A leucine on a loop, next to an aspartate, marks this site on the bacterial transcriptional regulator MraZ. The site also takes in the protein's N-terminus and a helix rich in charged residues.

Target sequence: MFVGTFEHSLDDKGRVVLPSTFRSYVADRGFLSKLDGCLGLWTPEEFETVASLLRDRVREGQVSSDALRVFAADAAEVRPDSQGRISIPQRLRDFAGFERDLIVNGRLDRIEIWSVDRWNDVATTADQNLADAVVDLGI

Our starting point is a 91-residue minibinder: SSREKAKEILKRMKELLEVVKKSKSENAKIALQLAKAFIKYLEKILSKNYSESIMEKELKLVRLFFKREKGFFKEFEGKEEYKKLVKELKQ

Here is the predicted structure of the unmutated complex.
Amino acid sequence: MFVGTFEHSLDDKGRVVLPSTFRSYVADRGFLSKLDGCLGLWTPEEFETVASLLRDRVREGQVSSDALRVFAADAAEVRPDSQGRISIPQRLRDFAGFERDLIVNGRLDRIEIWSVDRWNDVATTADQNLADAVVDLGI
Amino acid sequence: SSREKAKEILKRMKELLEVVKKSKSENAKIALQLAKAFIKYLEKILSKNYSESIMEKELKLVRLFFKREKGFFKEFEGKEEYKKLVKELKQ
């Protein structure tokens, strides 16, 4: 399962422990990609499907080719170690503004990794309101 | 069409949500959150003017997400609402 928000830390080597609830999904390997202000973590099949979807959207004029390039070209394969840690390349840490404290957030369609500062900005305006709206629909 | 299939899956997920609401188990609490997230995702993709090709790939993602999370719905596998949902997801 992954619906939830977990606070974790980078170690001195740029590794973060995945929440235990997320580890089985990427136990062999996963893919890190750039998203808007954060990183996405994907299973291999989900990553391939999303990349294919983005290619179609670019061809149909719905998104810019820059979005596909940002998503796919700088993606990194990661393999959790025996302690469930993934190593985040420096270029992705720099992109996402990572310091020591991180938020690992699960959504239906992806796992996201945020700096705490950026998460606090987004959670108080966009993602928190959206989560509350879903709960309040009574569905 | 894939758009029609997405509409049917959404309908079946809404029906399953009402069954999940009645259970107090730990997995049912998670299943409730997941069902709401599936509904929101499906409503989002249906709100877009996507081509058949794009909608087909969106449905592939929905099926992958369900396969990943279906264990949280295990207690509901005997319910008609669950069986109908799975039937739509397979087609």

Its third helix runs along the target's helix from E45 to E60, while its second meets the target's loop at L108 and D109. Every structure and every effect on binding here is computed, not measured. All mutations are in the binder, and we compare each mutant with the baseline, the best design so far.

## Mutant 1

We begin with I54→N and R68→M, and predicted affinity falls sharply. In the baseline, I54 rests against target L53, R57 and E60, while R68 forms a salt bridge with target E46 and hydrogen-bonds to the backbone of target L108. Methionine can replace neither bond, a plausible cost, though the mutant cannot be placed reliably.

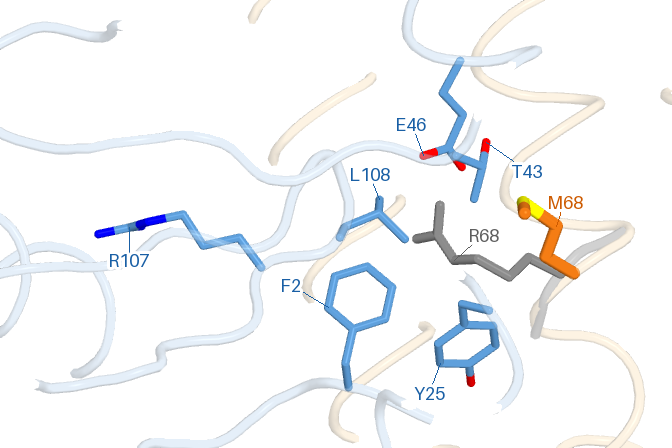
R68→M laid onto the baseline pose, with the old side chain gray, the new orange, and target residues including E46 and L108 blue. Dashes in these pictures mark polar contacts in a single prediction; a bond that most other predictions lack is treated as absent in the text.

## Mutant 2

Q33→Y with E69→N is predicted to be harmful. On helix 3, E69 touches target F2 and hydrogen-bonds to target Y25; the shorter asparagine does neither, perhaps for lack of reach. The new tyrosine finds no lasting partner, and binder Y41, F65 and R68 each lose some packing.

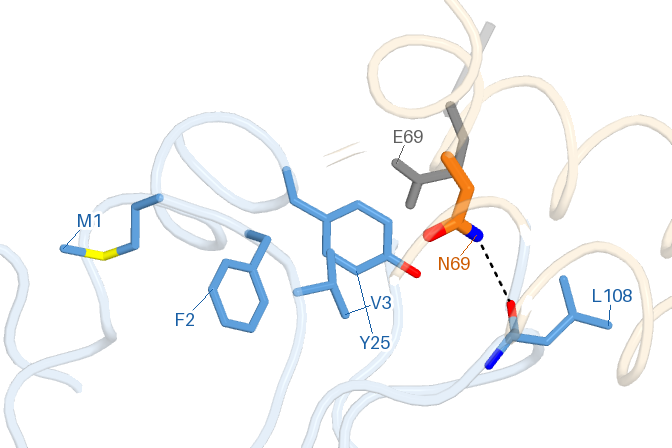
E69→N near target F2, V3, Y25 and L108.

## Mutant 3

Combine Q33→Y, A37→I, F38→K and E69→F, and the design is predicted to bind far worse. No dependable pose emerges. A37 and F38, on helix 2, normally meet target L108, where extra bulk or charge may fit poorly, and phenylalanine cannot keep E69's hydrogen bond.

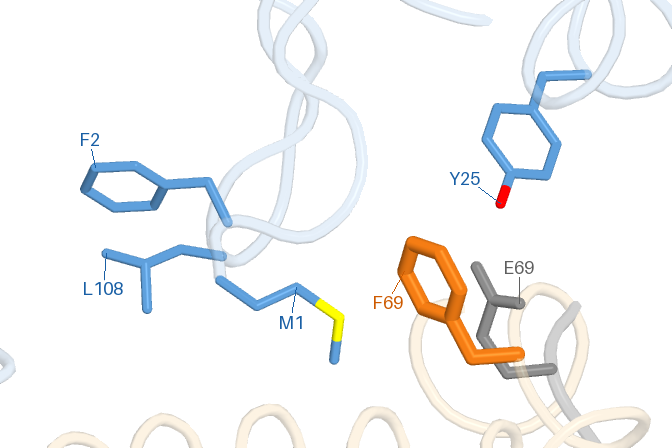
E69→F near target M1, F2 and Y25.

## Mutant 4

For K40→W and S53→H, the predicted effect is negative. Position 40 makes no stable contact either way. Histidine keeps serine's hydrogen bond to target D56 and adds packing, while binder K57 stops packing against target S52. These changes leave the decline largely unexplained.

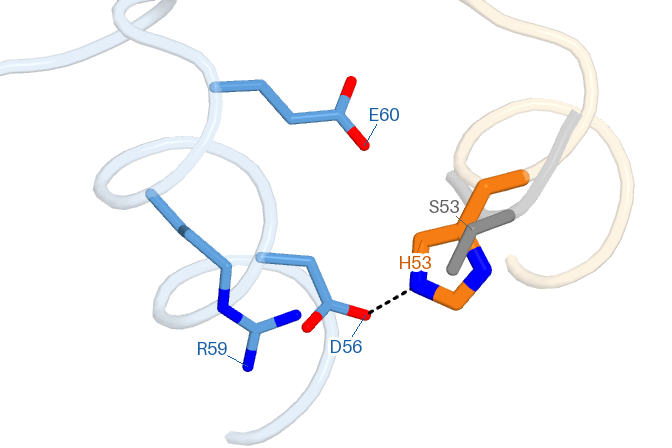
S53→H beside target D56, R59 and E60.

## Mutant 5

S53→N, K60→T, L64→R and E69→L, all on helix 3, are predicted to be very harmful. The original residues engage target D56, T49, E45 and Y25, respectively, so much of the helix's binding face changes at once. Without a trustworthy pose, we cannot assign blame.

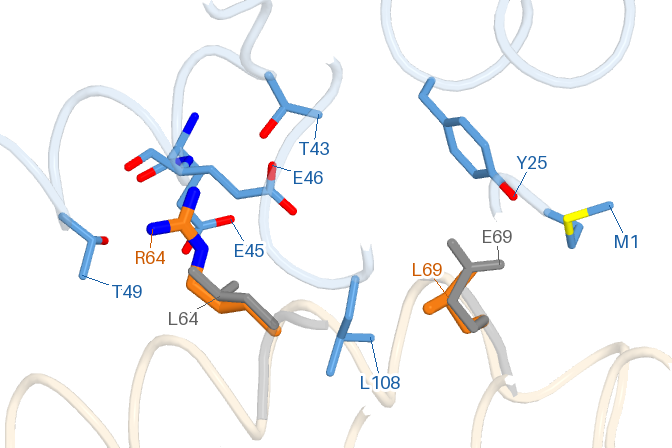
L64→R and E69→L laid onto the baseline pose, near target Y25, E45 and E46.

## Mutant 6

With I30→L, F38→L, S53→D and F65→L, predicted affinity falls steeply. The binder's placement becomes uncertain. Both phenylalanines contact target L108 in the baseline, and leucines may cover it less well. Aspartate at 53 could also repel target D56, serine's hydrogen-bond partner.

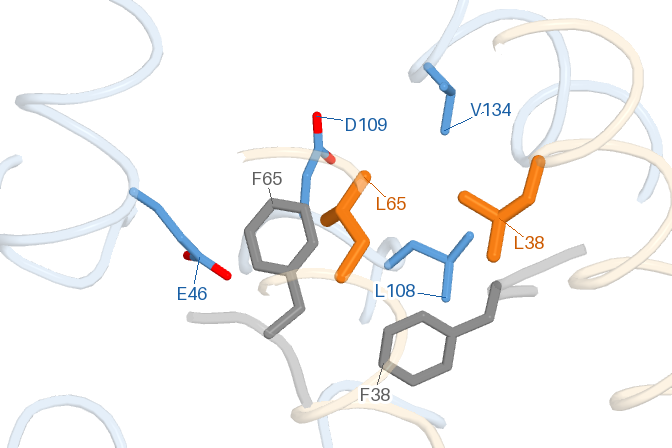
F65→L and F38→L around target E46, L108 and D109.

## Mutant 7

Next come L17→W, K21→F, L61→F and L64→R, with a strongly negative predicted effect. The helix 1 positions, 17 and 21, have no regular target partner. L61 nestles against target T49 and V50, and L64 against target E45 and E46. Larger replacements might crowd this stretch, but there is no reliable pose to check.

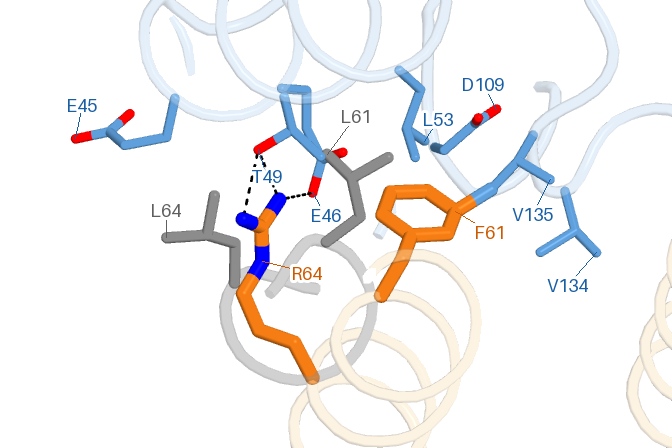
L61→F and L64→R near target E45, E46 and T49.

## Mutant 8

The mutant carrying I54→R and F65→Y is predicted to bind much worse. Its pose is unresolved. Arginine may bring like charge close to target R57, which I54 touches, and tyrosine adds a hydroxyl where F65 sits among target E46, L108 and D109. Our baseline is still the starting design.

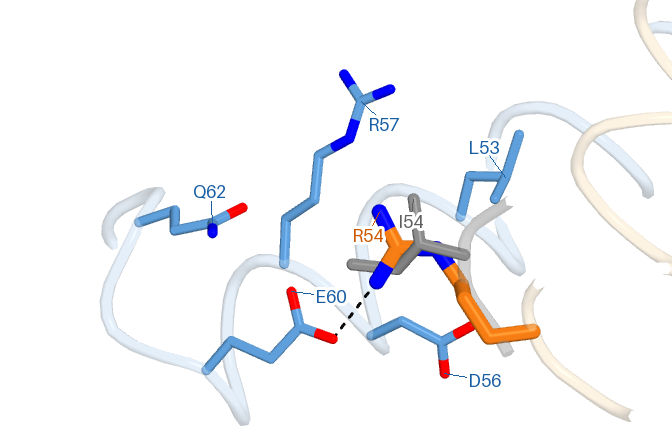
I54→R near target L53, R57 and E60.

## Mutant 9

With Q33→E and K44→G, predicted affinity rises, and this becomes the baseline. On helix 2, position 33 gives up a faint touch on target V3, and G44 just grazes target V135. Binder Y41 gains packing against target L108, while E69 loses packing against target F2. The contacts offer no clear explanation.

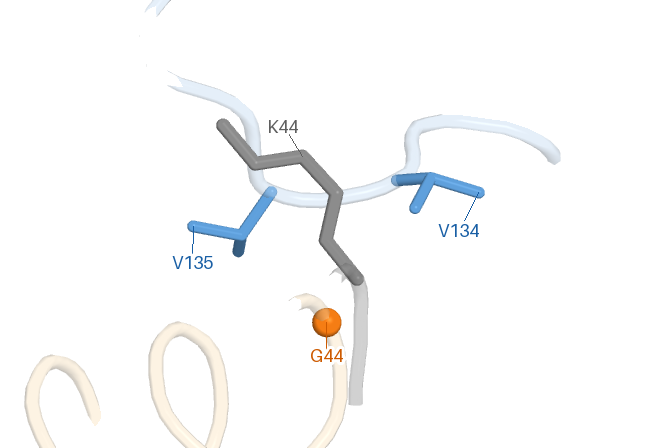
K44→G near target V134 and V135.

## Mutant 10

I30→F and F38→V together are predicted to be severely harmful. In this baseline, I30 lies against target F2, and F38 against target L108. No convincing pose remains; the new ring may crowd the target's N-terminus, or valine may fall short of the leucine.

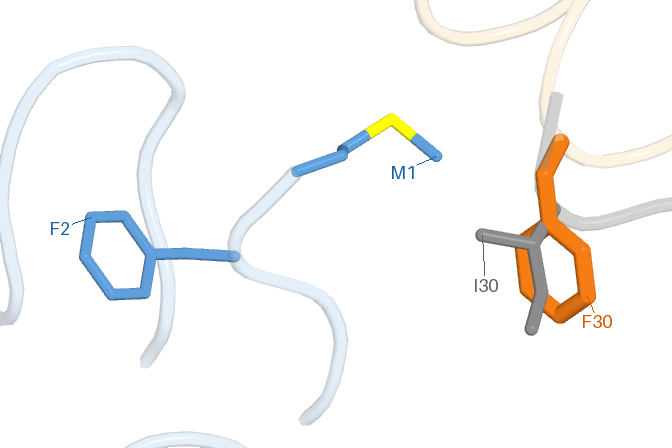
I30→F beside target M1 and F2.

## Mutant 11

Under S53→N and F65→I, predicted affinity falls. Asparagine preserves the hydrogen bond to target D56. Isoleucine still meets target L108 and D109 but misses E46, and binder I54, K57 and K60 lose some of their former packing. The broad ring may help seat helix 3.

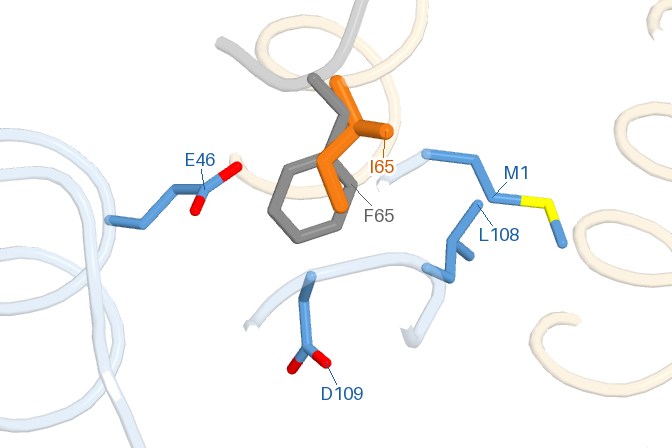
F65→I near target E46, L108 and D109.

## Mutant 12

K48→L plus L61→G has a large negative predicted effect. K48, in a loop, only brushes target D136. Glycine removes the side chain that meets target T49 and V50 and may loosen helix 3, making it the likelier cause, although the pose is uncertain.

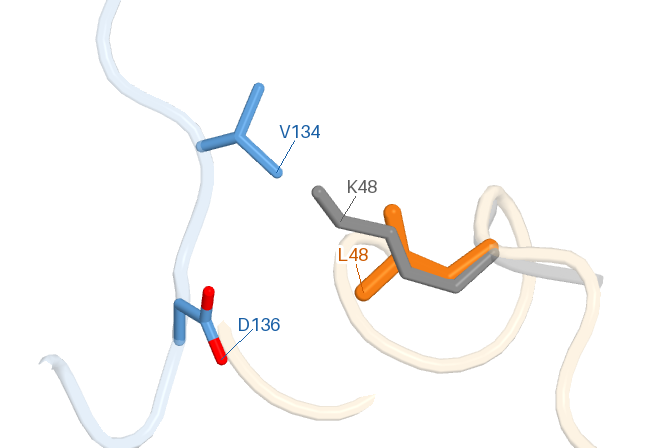
K48→L laid onto the baseline pose, near target V134 and D136.

## Mutant 13

E58→Q and K84→E are predicted to be helpful, and both join the baseline. Glutamine keeps the packing against target L53 but gives up the salt bridge to target R57, suggesting that this bridge is dispensable. Position 84, on helix 4, has no sustained contact before or after, so the gain remains unexplained.

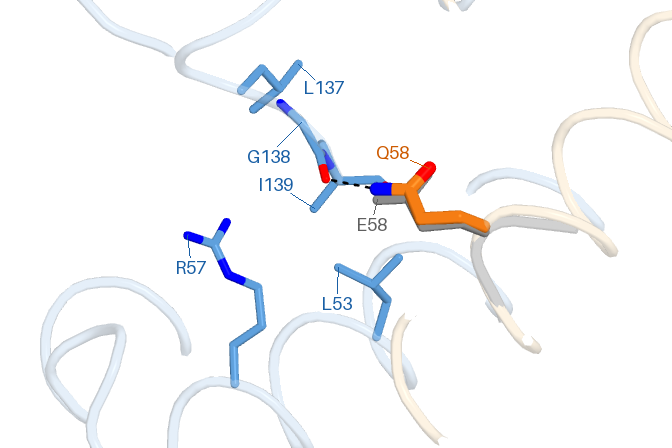
E58→Q beside target L53 and R57.

## Mutant 14

Given I30→E, K40→Q, N49→E and I54→S, the design is predicted to bind better, and we carry all four forward. Serine trades isoleucine's packing for a hydrogen bond to target E60, which may suit this charged patch. E49 lightly touches target R57, E30 still packs against target M1, and Q40 stays unengaged. Binder Y50 and L61 gain packing against target R57 and E46, respectively. No mutation can be credited alone.

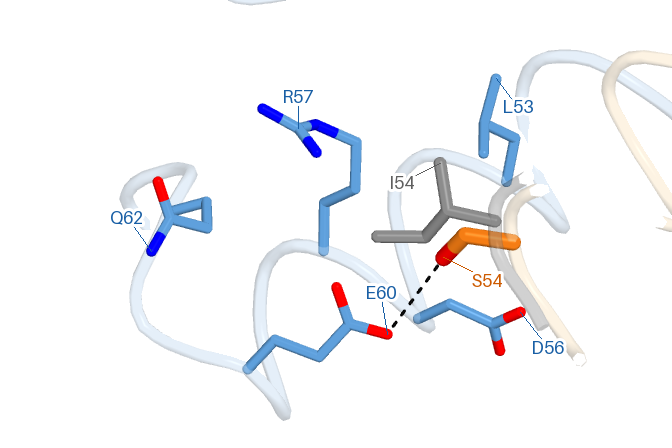
I54→S near target D56, R57 and E60.

## Mutant 15

Y41→F, L61→R, E69→Q and F72→T send predicted affinity far down. F41 keeps its packing, and R61 even forms salt bridges with target E46 and D109. But R61 leaves target V50, Q69 loses hydrogen bonds to target F2 and Y25, and T72 lets go of target M1. Binder S53 and S54 lose their hydrogen bonds too. The new charge pairs apparently cannot compensate.

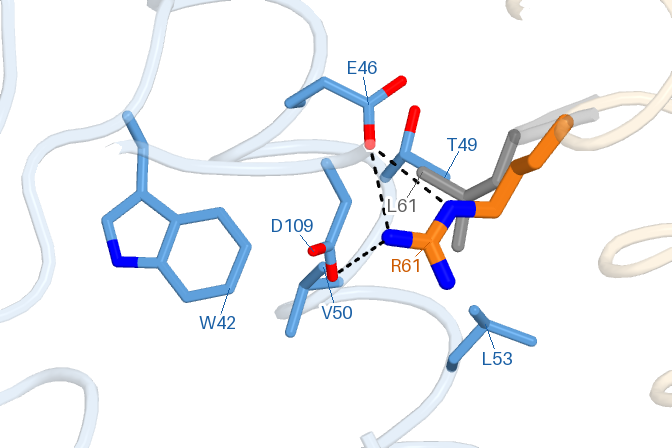
L61→R among target E46, T49, V50 and D109.

## Mutant 16

With E33→W and S54→H, the design is predicted to bind far worse. Tryptophan settles against target V3, and histidine exchanges the hydrogen bond to target E60 for packing against target L53 and R57. Binder S53, K60 and L64 all lose contacts, suggesting that the added bulk shifts helix 3.

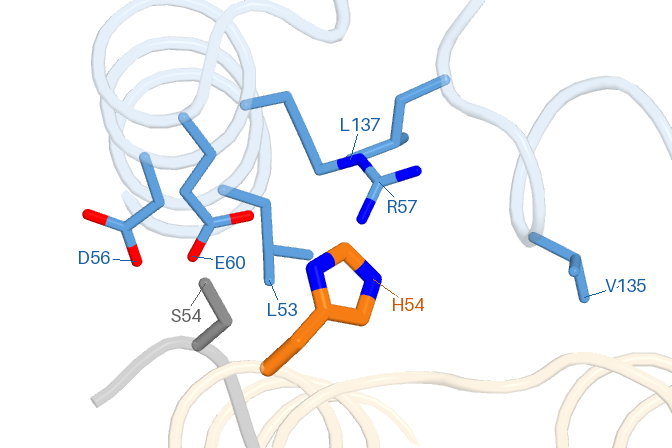
S54→H near target L53, R57 and E60.

## What MraZ asks of a binder

The best design is mutant 14, predicted to bind far better than the start, with a confidently modelled interface. It carries I30→E, Q33→E, K40→Q, K44→G, N49→E, I54→S, E58→Q and K84→E.

Final sequence: SSREKAKEILKRMKELLEVVKKSKSENAKEALELAKAFIQYLEGILSKEYSESSMEKQLKLVRLFFKREKGFFKEFEGKEEYKELVKELKQ

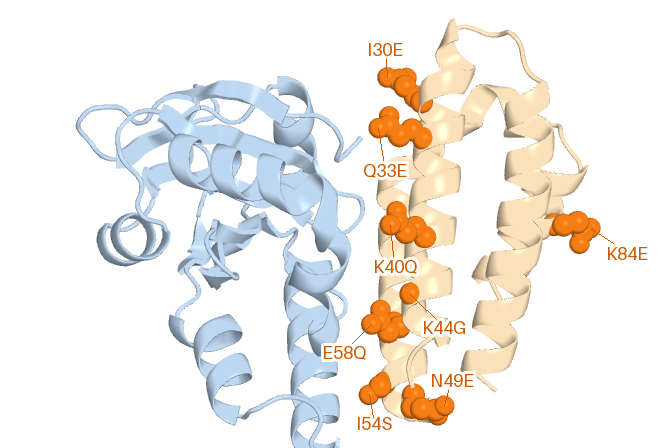
The final complex, with the target pale blue, the binder pale orange and the changed side chains as orange spheres.

The predictions favor keeping a hydrophobic center: small A37 and aromatic F38, Y41 and F65 around target L108, with leucines at 61 and 64 against the target's helix. At one end, they favor R68 paired with target E46, E69 hydrogen-bonded to target Y25, and F72 against target M1. At the other, they favor polar partners, with serines at 51, 53 and 54 bonding to target D56 or E60, and K57 pairing with target D56.

They disfavor mutants that shrink the rings at 38 or 65, replace L61, R68 or E69, or put a bulky side chain at 54. Because every mutant combines mutations, each of these single-position preferences remains an inference.